The target is a metal-binding protein, or possibly one domain of it. The site lies mainly in the loops and short helical stretches near its N-terminus, and the binder is a 90-residue helical minibinder. All structures and binding effects here come from computation, and none has been measured.

Target sequence: MANKFSCTECNFLNCYRHDSDFPRKCLTTAPQGDDLLQESLTRYAGDESVKKIMLAAAQVEGQYYGQLTRVEEIIVFAKKIGARKIGIASCAGLIQENRIFADILRANGLQAFGVLCKVGAQDKCEVGIEDRDKIRPGQYEAMCNPIMQAELCNKEKTDLNVISGLCVGHDSLFIKHSEAPVTYLIVKDRVLAHNPIGALNTSHSYYSRVMAGVRLNEEDQALAIRK

Starting binder: NDDTDEEEDEWFEISRKAVDALSRLMFSGDLEEFRREIDKRMNQLREVAPKQVKSMAKSLIAYARLKYDDGLISEEEYRAVVAFLKQYLQ

The two are predicted to dock like this:
Amino acid sequence: MANKFSCTECNFLNCYRHDSDFPRKCLTTAPQGDDLLQESLTRYAGDESVKKIMLAAAQVEGQYYGQLTRVEEIIVFAKKIGARKIGIASCAGLIQENRIFADILRANGLQAFGVLCKVGAQDKCEVGIEDRDKIRPGQYEAMCNPIMQAELCNKEKTDLNVISGLCVGHDSLFIKHSEAPVTYLIVKDRVLAHNPIGALNTSHSYYSRVMAGVRLNEEDQALAIRK
Amino acid sequence: NDDTDEEEDEWFEISRKAVDALSRLMFSGDLEEFRREIDKRMNQLREVAPKQVKSMAKSLIAYARLKYDDGLISEEEYRAVVAFLKQYLQ
Repeated sequence: MANKFSCTECNFLNCYRHDSDFPRKCLTTAPQGDDLLQESLTRYAGDESVKKIMLAAAQVEGQYYGQLTRVEEIIVFAKKIGARKIGIASCAGLIQENRIFADILRANGLQAFGVLCKVGAQDKCEVGIEDRDKIRPGQYEAMCNPIMQAELCNKEKTDLNVISGLCVGHDSLFIKHSEAPVTYLIVKDRVLAHNPIGALNTSHSYYSRVMAGVRLNEEDQALAIRK
Repeated sequence: NDDTDEEEDEWFEISRKAVDALSRLMFSGDLEEFRREIDKRMNQLREVAPKQVKSMAKSLIAYARLKYDDGLISEEEYRAVVAFLKQYLQ
């Protein structure tokens, strides 16, 4: 099956270099590109909250290039956008790390409001998760509640919310329900100590299994893609 | 621009393999394998889209700079990659 052209199919980076001809199929020079570019430029110029975020992000990159950890980048960014109260949407497995992060925020003059993923203390069955899909069937097993995490941050009126190790899919729900801007500290990956780029960087060696197609349980064989 | 969609597809495939060689260098440190692979891909590119050889070299230099900035290759590796690729900028 041929892939539809997108930036994953382009290796020339002329959008970055700007010193050569653009490829014929480039998204920058395609017919819709001019309209979408103009729409985006209008938003940066006309929406003060968008402009503030864009300028702060650019200043963190330019003024501190190659110098700051992500923890430090979040702090500087928060200060540049005038954020005072930082929400932390975290998973129970990282409670110590998120306590440390909250302490760091406070040491830098920011307020921290953390909400664990198990907030609400409901069994997975309350949202239609079947007992057989639990890690330990037959027992109480707390659901993750990213919607409640977001709603608690919204009621607290946090100025910036930081995702710190939410599971895949739960982060999507948190983002959809957050009123404040959202950024990441930790992307959960238990296999790689929360460094998921490691699977990409070794996809032709140690983690070559990711290129071979995901090995699905027998129940999930209908999800397999046949070539 | 006088390329067709089929010609772009062909040299995009060649360019992907060249960028993959840089990714492998990040973890192997094998500059000789990198040089061999790039020479191979540049020869293939000359056959199908000779005008793109210079642009490919510029792209690989840009990728190498970005990987160096991210701490993924050493300064010594970055300088060696750039010095090698300069032969394709003429």

In the starting model, the binder's first helix lies along target N11, F12 and P23 and brings acidic side chains to target R24 and K25. Its third helix meets target N11, F12, L13, Y16, R17 and Y65. Each candidate carries binder substitutions and is compared with the incumbent, the best design so far.

## Candidate 1

Problem: Would S59Y strengthen the binder's grip on the target?

Solution: No, the predicted grip weakens. In helix 3, binder S59 nestles against target F12 and hydrogen-bonds to its backbone and to target R17. With tyrosine, no reliable complex emerges, perhaps because the ring cannot fit where serine sits.

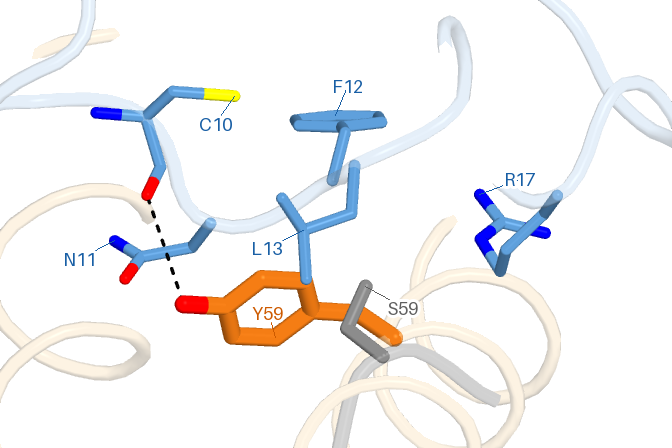
S59Y beside target F12 and R17, with the old side chain gray, the new one orange and target residues blue. Each close-up shows one of several predicted models, with close polar atoms joined by dashes; only those that persist from model to model count as bonds in the text.

## Candidate 2

Problem: Indicate whether M56F with K58H raises, lowers or preserves binding.

Solution: The pair is predicted to preserve it. Both lie in helix 3. Binder M56 has no lasting target contact, whereas F56 reaches target N11 and F12. Histidine leans on target R17 as lysine does. The added contact brings no net gain, and the incumbent stays.

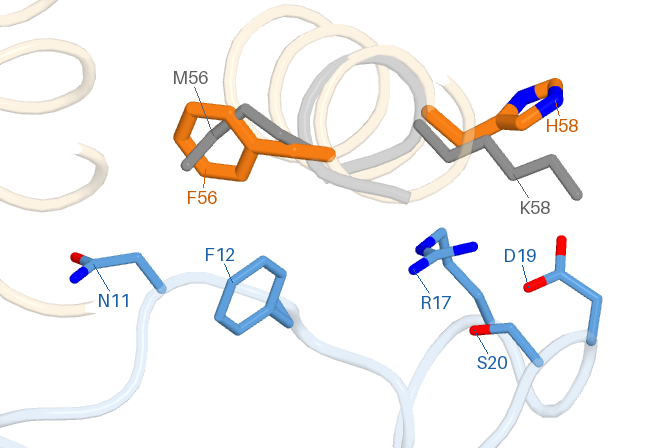
M56F and K58H with target N11, F12 and R17.

## Candidate 3

Problem: Predict the direction in which V19A with S59E shifts affinity.

Solution: Downward; computed affinity drops, and the binder cannot be placed with confidence. Alanine shortens the helix 1 side chain touching target N11, while glutamate puts length and charge into serine's spot beside target F12. Either could be responsible.

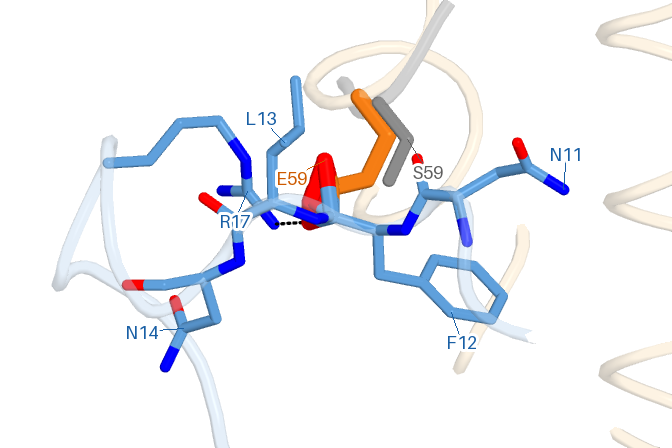
S59E near target N11, F12 and R17.

## Candidate 4

Problem: Does S59Q make the binder stick better?

Solution: No, modelled binding worsens. Glutamine still touches target F12, but trades serine's hydrogen bonds for one to the target N11 backbone. Binder S55 also loses its bond to target R17. Every larger residue tried at 59 accompanies a loss, suggesting limited room.

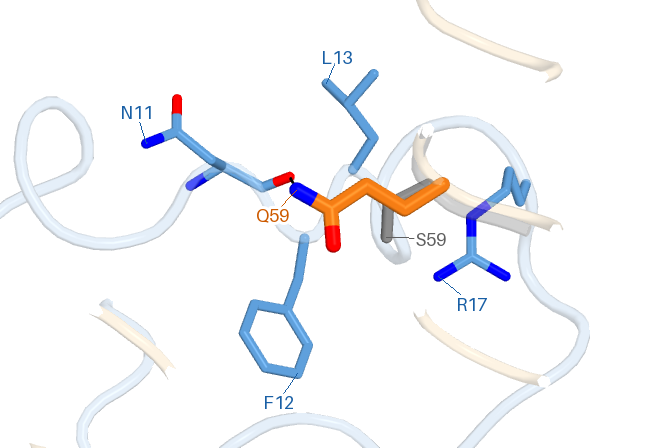
S59Q near target N11, F12 and R17.

## Candidate 5

Problem: Is the variant with F12M and V19M expected to keep, gain or lose binding?

Solution: It is likely to keep it. In helix 1, binder F12 rests against target F5, F12 and P23; methionine holds P23 and exchanges the aromatic partners for C10. Binder M19 touches target N11 as valine does. Flexible nonpolar chains seem adequate here, but the incumbent stays.

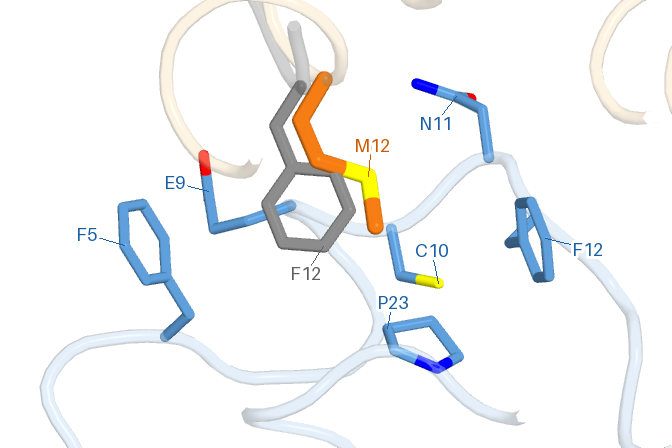
F12M among target F5, C10, F12 and P23.

## Candidate 6

Problem: If E8K were the only difference from the incumbent, would binding remain the same?

Solution: No, it is predicted to decrease. Binder E8, in helix 1, lies against target P23 and R24 and hydrogen-bonds to the backbone of R24 and K25. Lysine yields no dependable model of the complex. It cannot accept those bonds, and this positive patch probably repels it.

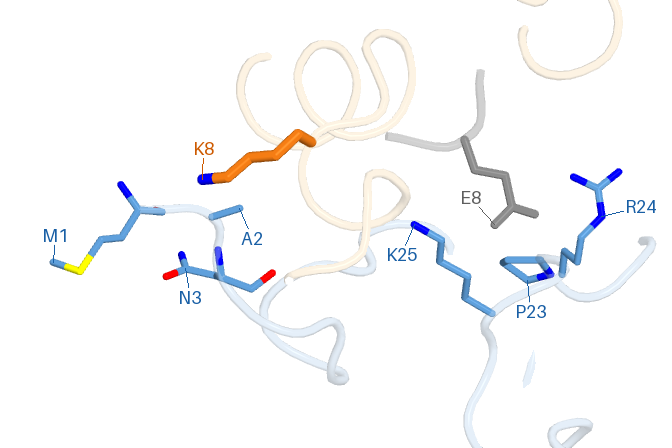
E8K laid onto the earlier design's pose, near target P23, R24 and K25.

## Candidate 7

Problem: Would Y63P tighten the binder's hold?

Solution: No, the computed hold loosens. Binder Y63 covers target N11 and L13, while proline touches only L13. More distant contacts with target R17, R24 and K25 also disappear. Proline lacks the backbone NH a helix needs, so it may distort helix 3.

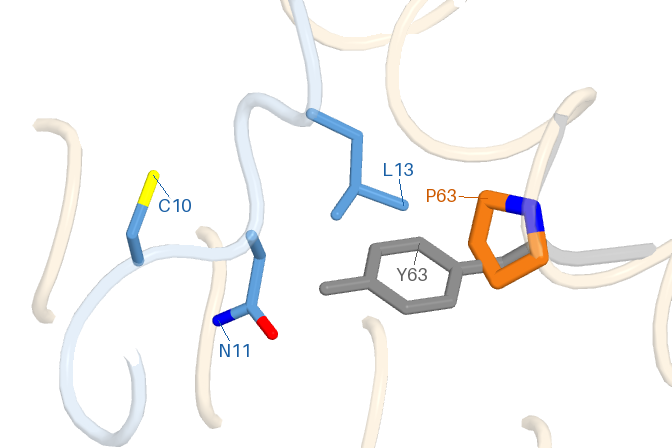
Y63P beside target N11 and L13.

## Candidate 8

Problem: Indicate whether M56T raises, lowers or preserves binding.

Solution: It lowers predicted binding and leaves the binder's placement uncertain. Binder M56 has no persistent target partner, so contacts do not explain this. Since phenylalanine is tolerated in candidate 2, a large nonpolar residue here may support the binder's own fold.

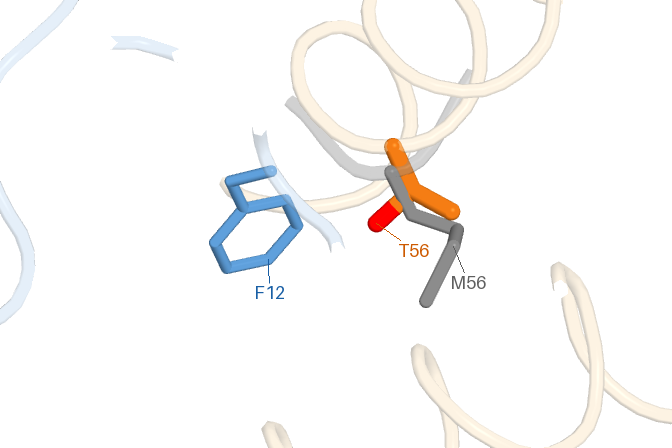
M56T near target F12.

## Candidate 9

Problem: Predict which way S55N shifts affinity.

Solution: Upward; affinity likely rises. In helix 3, binder S55 hydrogen-bonds to target R17. Asparagine keeps that link, adds one to target S20 and touches target F12. Its amide can both donate and accept hydrogen bonds, which plausibly outweighs the bonds lost from binder N1 and S59. This becomes the incumbent.

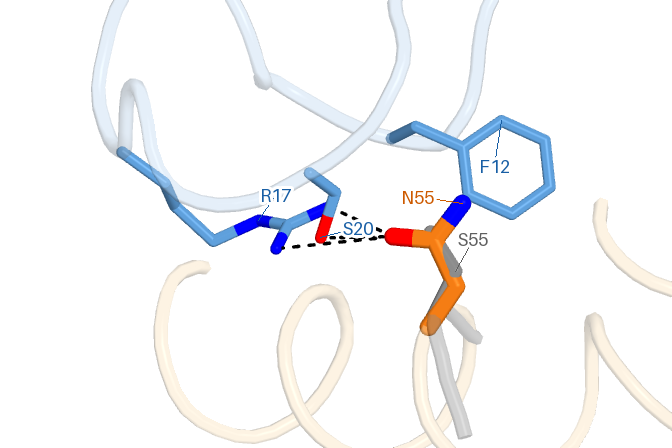
S55N with target F12, R17 and S20.

## Candidate 10

Problem: Does N55Y with D69S improve binding?

Solution: No, predicted binding is far worse, with no trustworthy bound arrangement. The pair removes the amide bridging target R17 and S20, along with the helix 3 carboxylate that hydrogen-bonds to target Y65. Their separate effects are unknown.

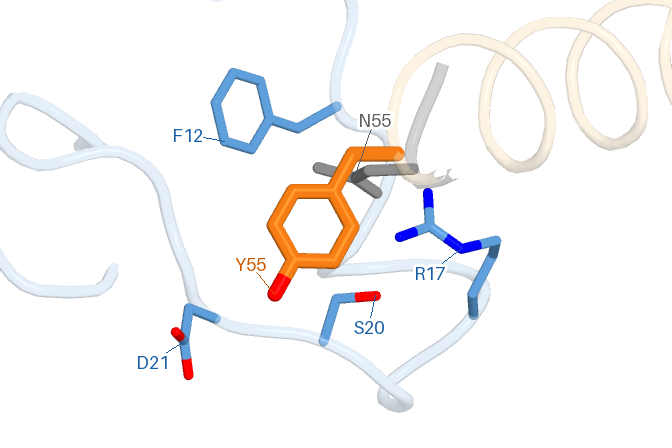
N55Y near target F12, R17 and S20.

## Candidate 11

Problem: Should E8Q with V19N keep, gain or lose binding?

Solution: It is expected to lose a great deal. Binder Q8 touches target R24 but lacks glutamate's charge and backbone bonds, and the salt bridge from binder D9 to target K25 disappears. Binder N19 gains a hydrogen bond to target N11 while binder S15 loses one. Either substitution may contribute.

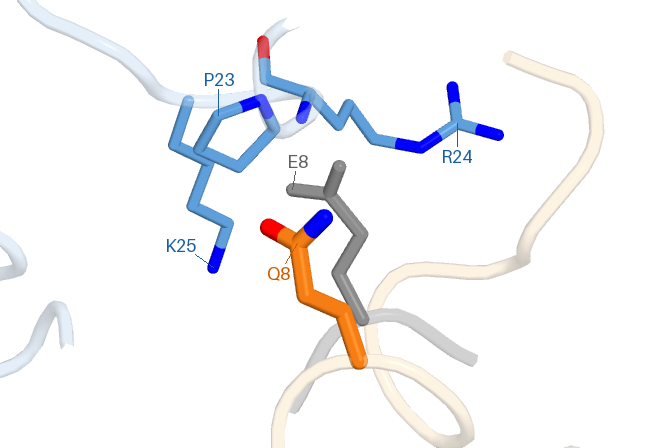
E8Q beside target P23, R24 and K25.

## Candidate 12

Problem: With only D3L and F27S changed, would binding remain the same?

Solution: No, modelled binding increases. Binder position 3, in the opening loop, bonds to target R24 through its backbone, which leucine preserves. In helix 1, S27 gives up phenylalanine's contact with target N201. Binder N1 gains contacts with target D21 and R24, and binder Q52 bonds to D21, though other contacts lapse. Neither substitution can be credited alone; both enter the incumbent.

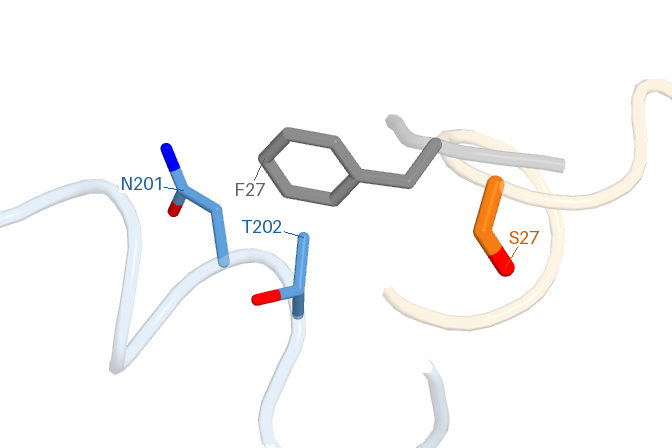
F27S near target N201 and T202.

## Candidate 13

Problem: Would E8F with V19N strengthen the grip?

Solution: No, the predicted grip weakens sharply. Binder F8 meets target F5 and R24 but cannot make glutamate's hydrogen bonds, and binder D9 again loses target K25. Binder N19 only grazes target C10 and N11. Both steep losses involving position 8 include V19N, so it may share responsibility.

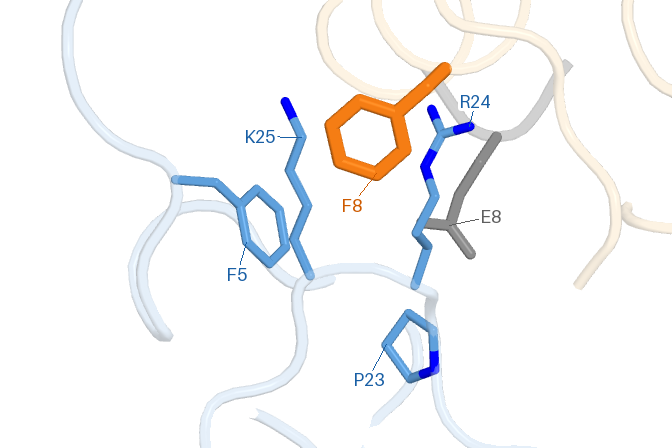
E8F among target F5, P23, R24 and K25.

## Candidate 14

Problem: Indicate whether Y63L raises, lowers or preserves binding.

Solution: It preserves computed binding, so the incumbent stays. Like proline, leucine keeps target L13 and loses N11, but leucine suits a helix. This suggests that proline's cost comes from the backbone and that the ring is dispensable.

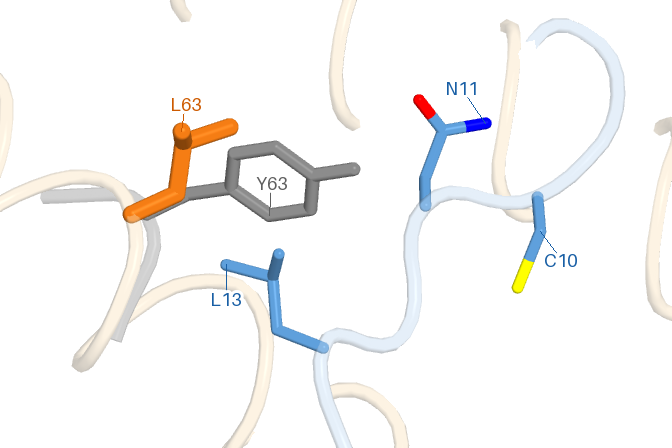
Y63L beside target N11 and L13.

## Candidate 15

Problem: Predict how Q52W shifts affinity.

Solution: Upward, in the prediction. Binder Q52, in the loop before helix 3, hydrogen-bonds to target D21. Tryptophan instead lies against target F12 and P23, and binder S15 regains its bond to target N11. Covering those nonpolar rings probably repays the lost polar contacts. This becomes the incumbent.

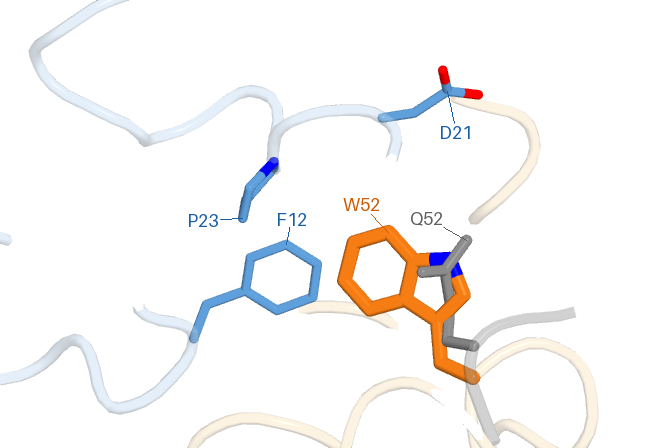
Q52W with target F12, D21 and P23.

## Candidate 16

Problem: Does E8Y make the binder stick better?

Solution: No, it is predicted to stick less well. Tyrosine touches target R24 and K25 and bonds to the K25 backbone, but glutamate's P23 contact and R24 backbone bond vanish, as does the binder D9 salt bridge. A hydrogen bond without the negative charge seems insufficient.

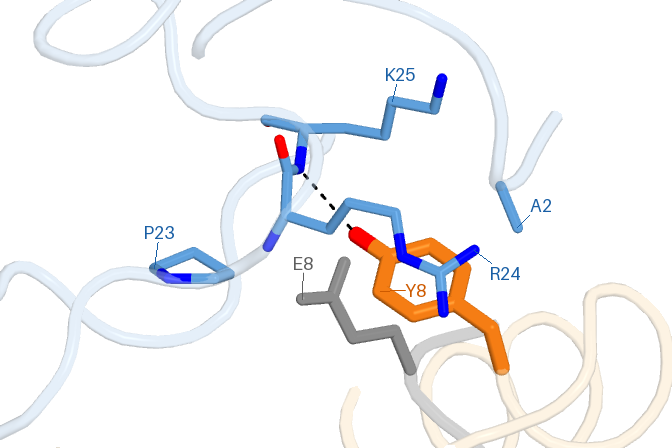
E8Y beside target P23, R24 and K25.

## The resulting design

Candidate 15 is the best overall, carrying D3L, F27S, Q52W and S55N. Its interface is confidently modelled, and it is predicted to bind far better than the start.

Final sequence: NDLTDEEEDEWFEISRKAVDALSRLMSSGDLEEFRREIDKRMNQLREVAPKWVKNMAKSLIAYARLKYDDGLISEEEYRAVVAFLKQYLQ

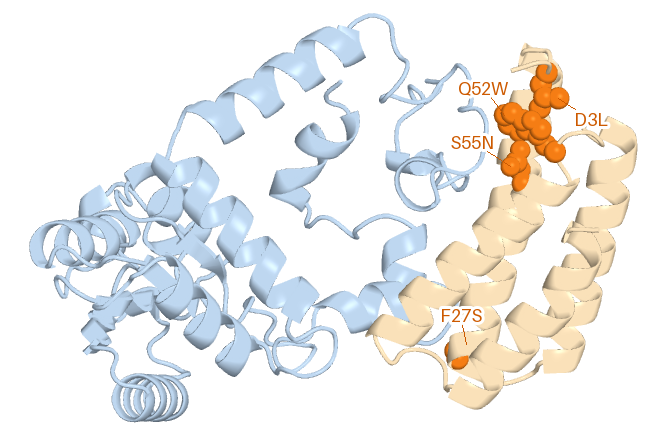
The final complex, with the target pale blue, the binder pale orange and side chains that differ from the start as orange spheres.

## What this target wants

The predictions favor nonpolar cover for target F12 and P23, supplied by binder W52 with W11 and F12. Around target R17, they favor compact hydrogen-bonding residues: asparagine at binder 55 and serine at 59. Facing target R24 and K25, they favor glutamate at binder 8; acidic D5 and D9 form salt bridges nearby, though neither is tested.

Binder 63 accepts tyrosine or leucine against target L13, and methionines at binder 12 and 19 are tolerated together. Binder A62 and L66 meet target Y16, and D69 meets target Y65, but their individual worth is unknown. D3L and F27S are supported only as a pair.

The predictions argue against enlarging binder 59, removing the charge at 8, or placing threonine at 56 or proline at 63. V19A, V19N, N55Y and D69S also call for caution, although each appears only alongside another substitution.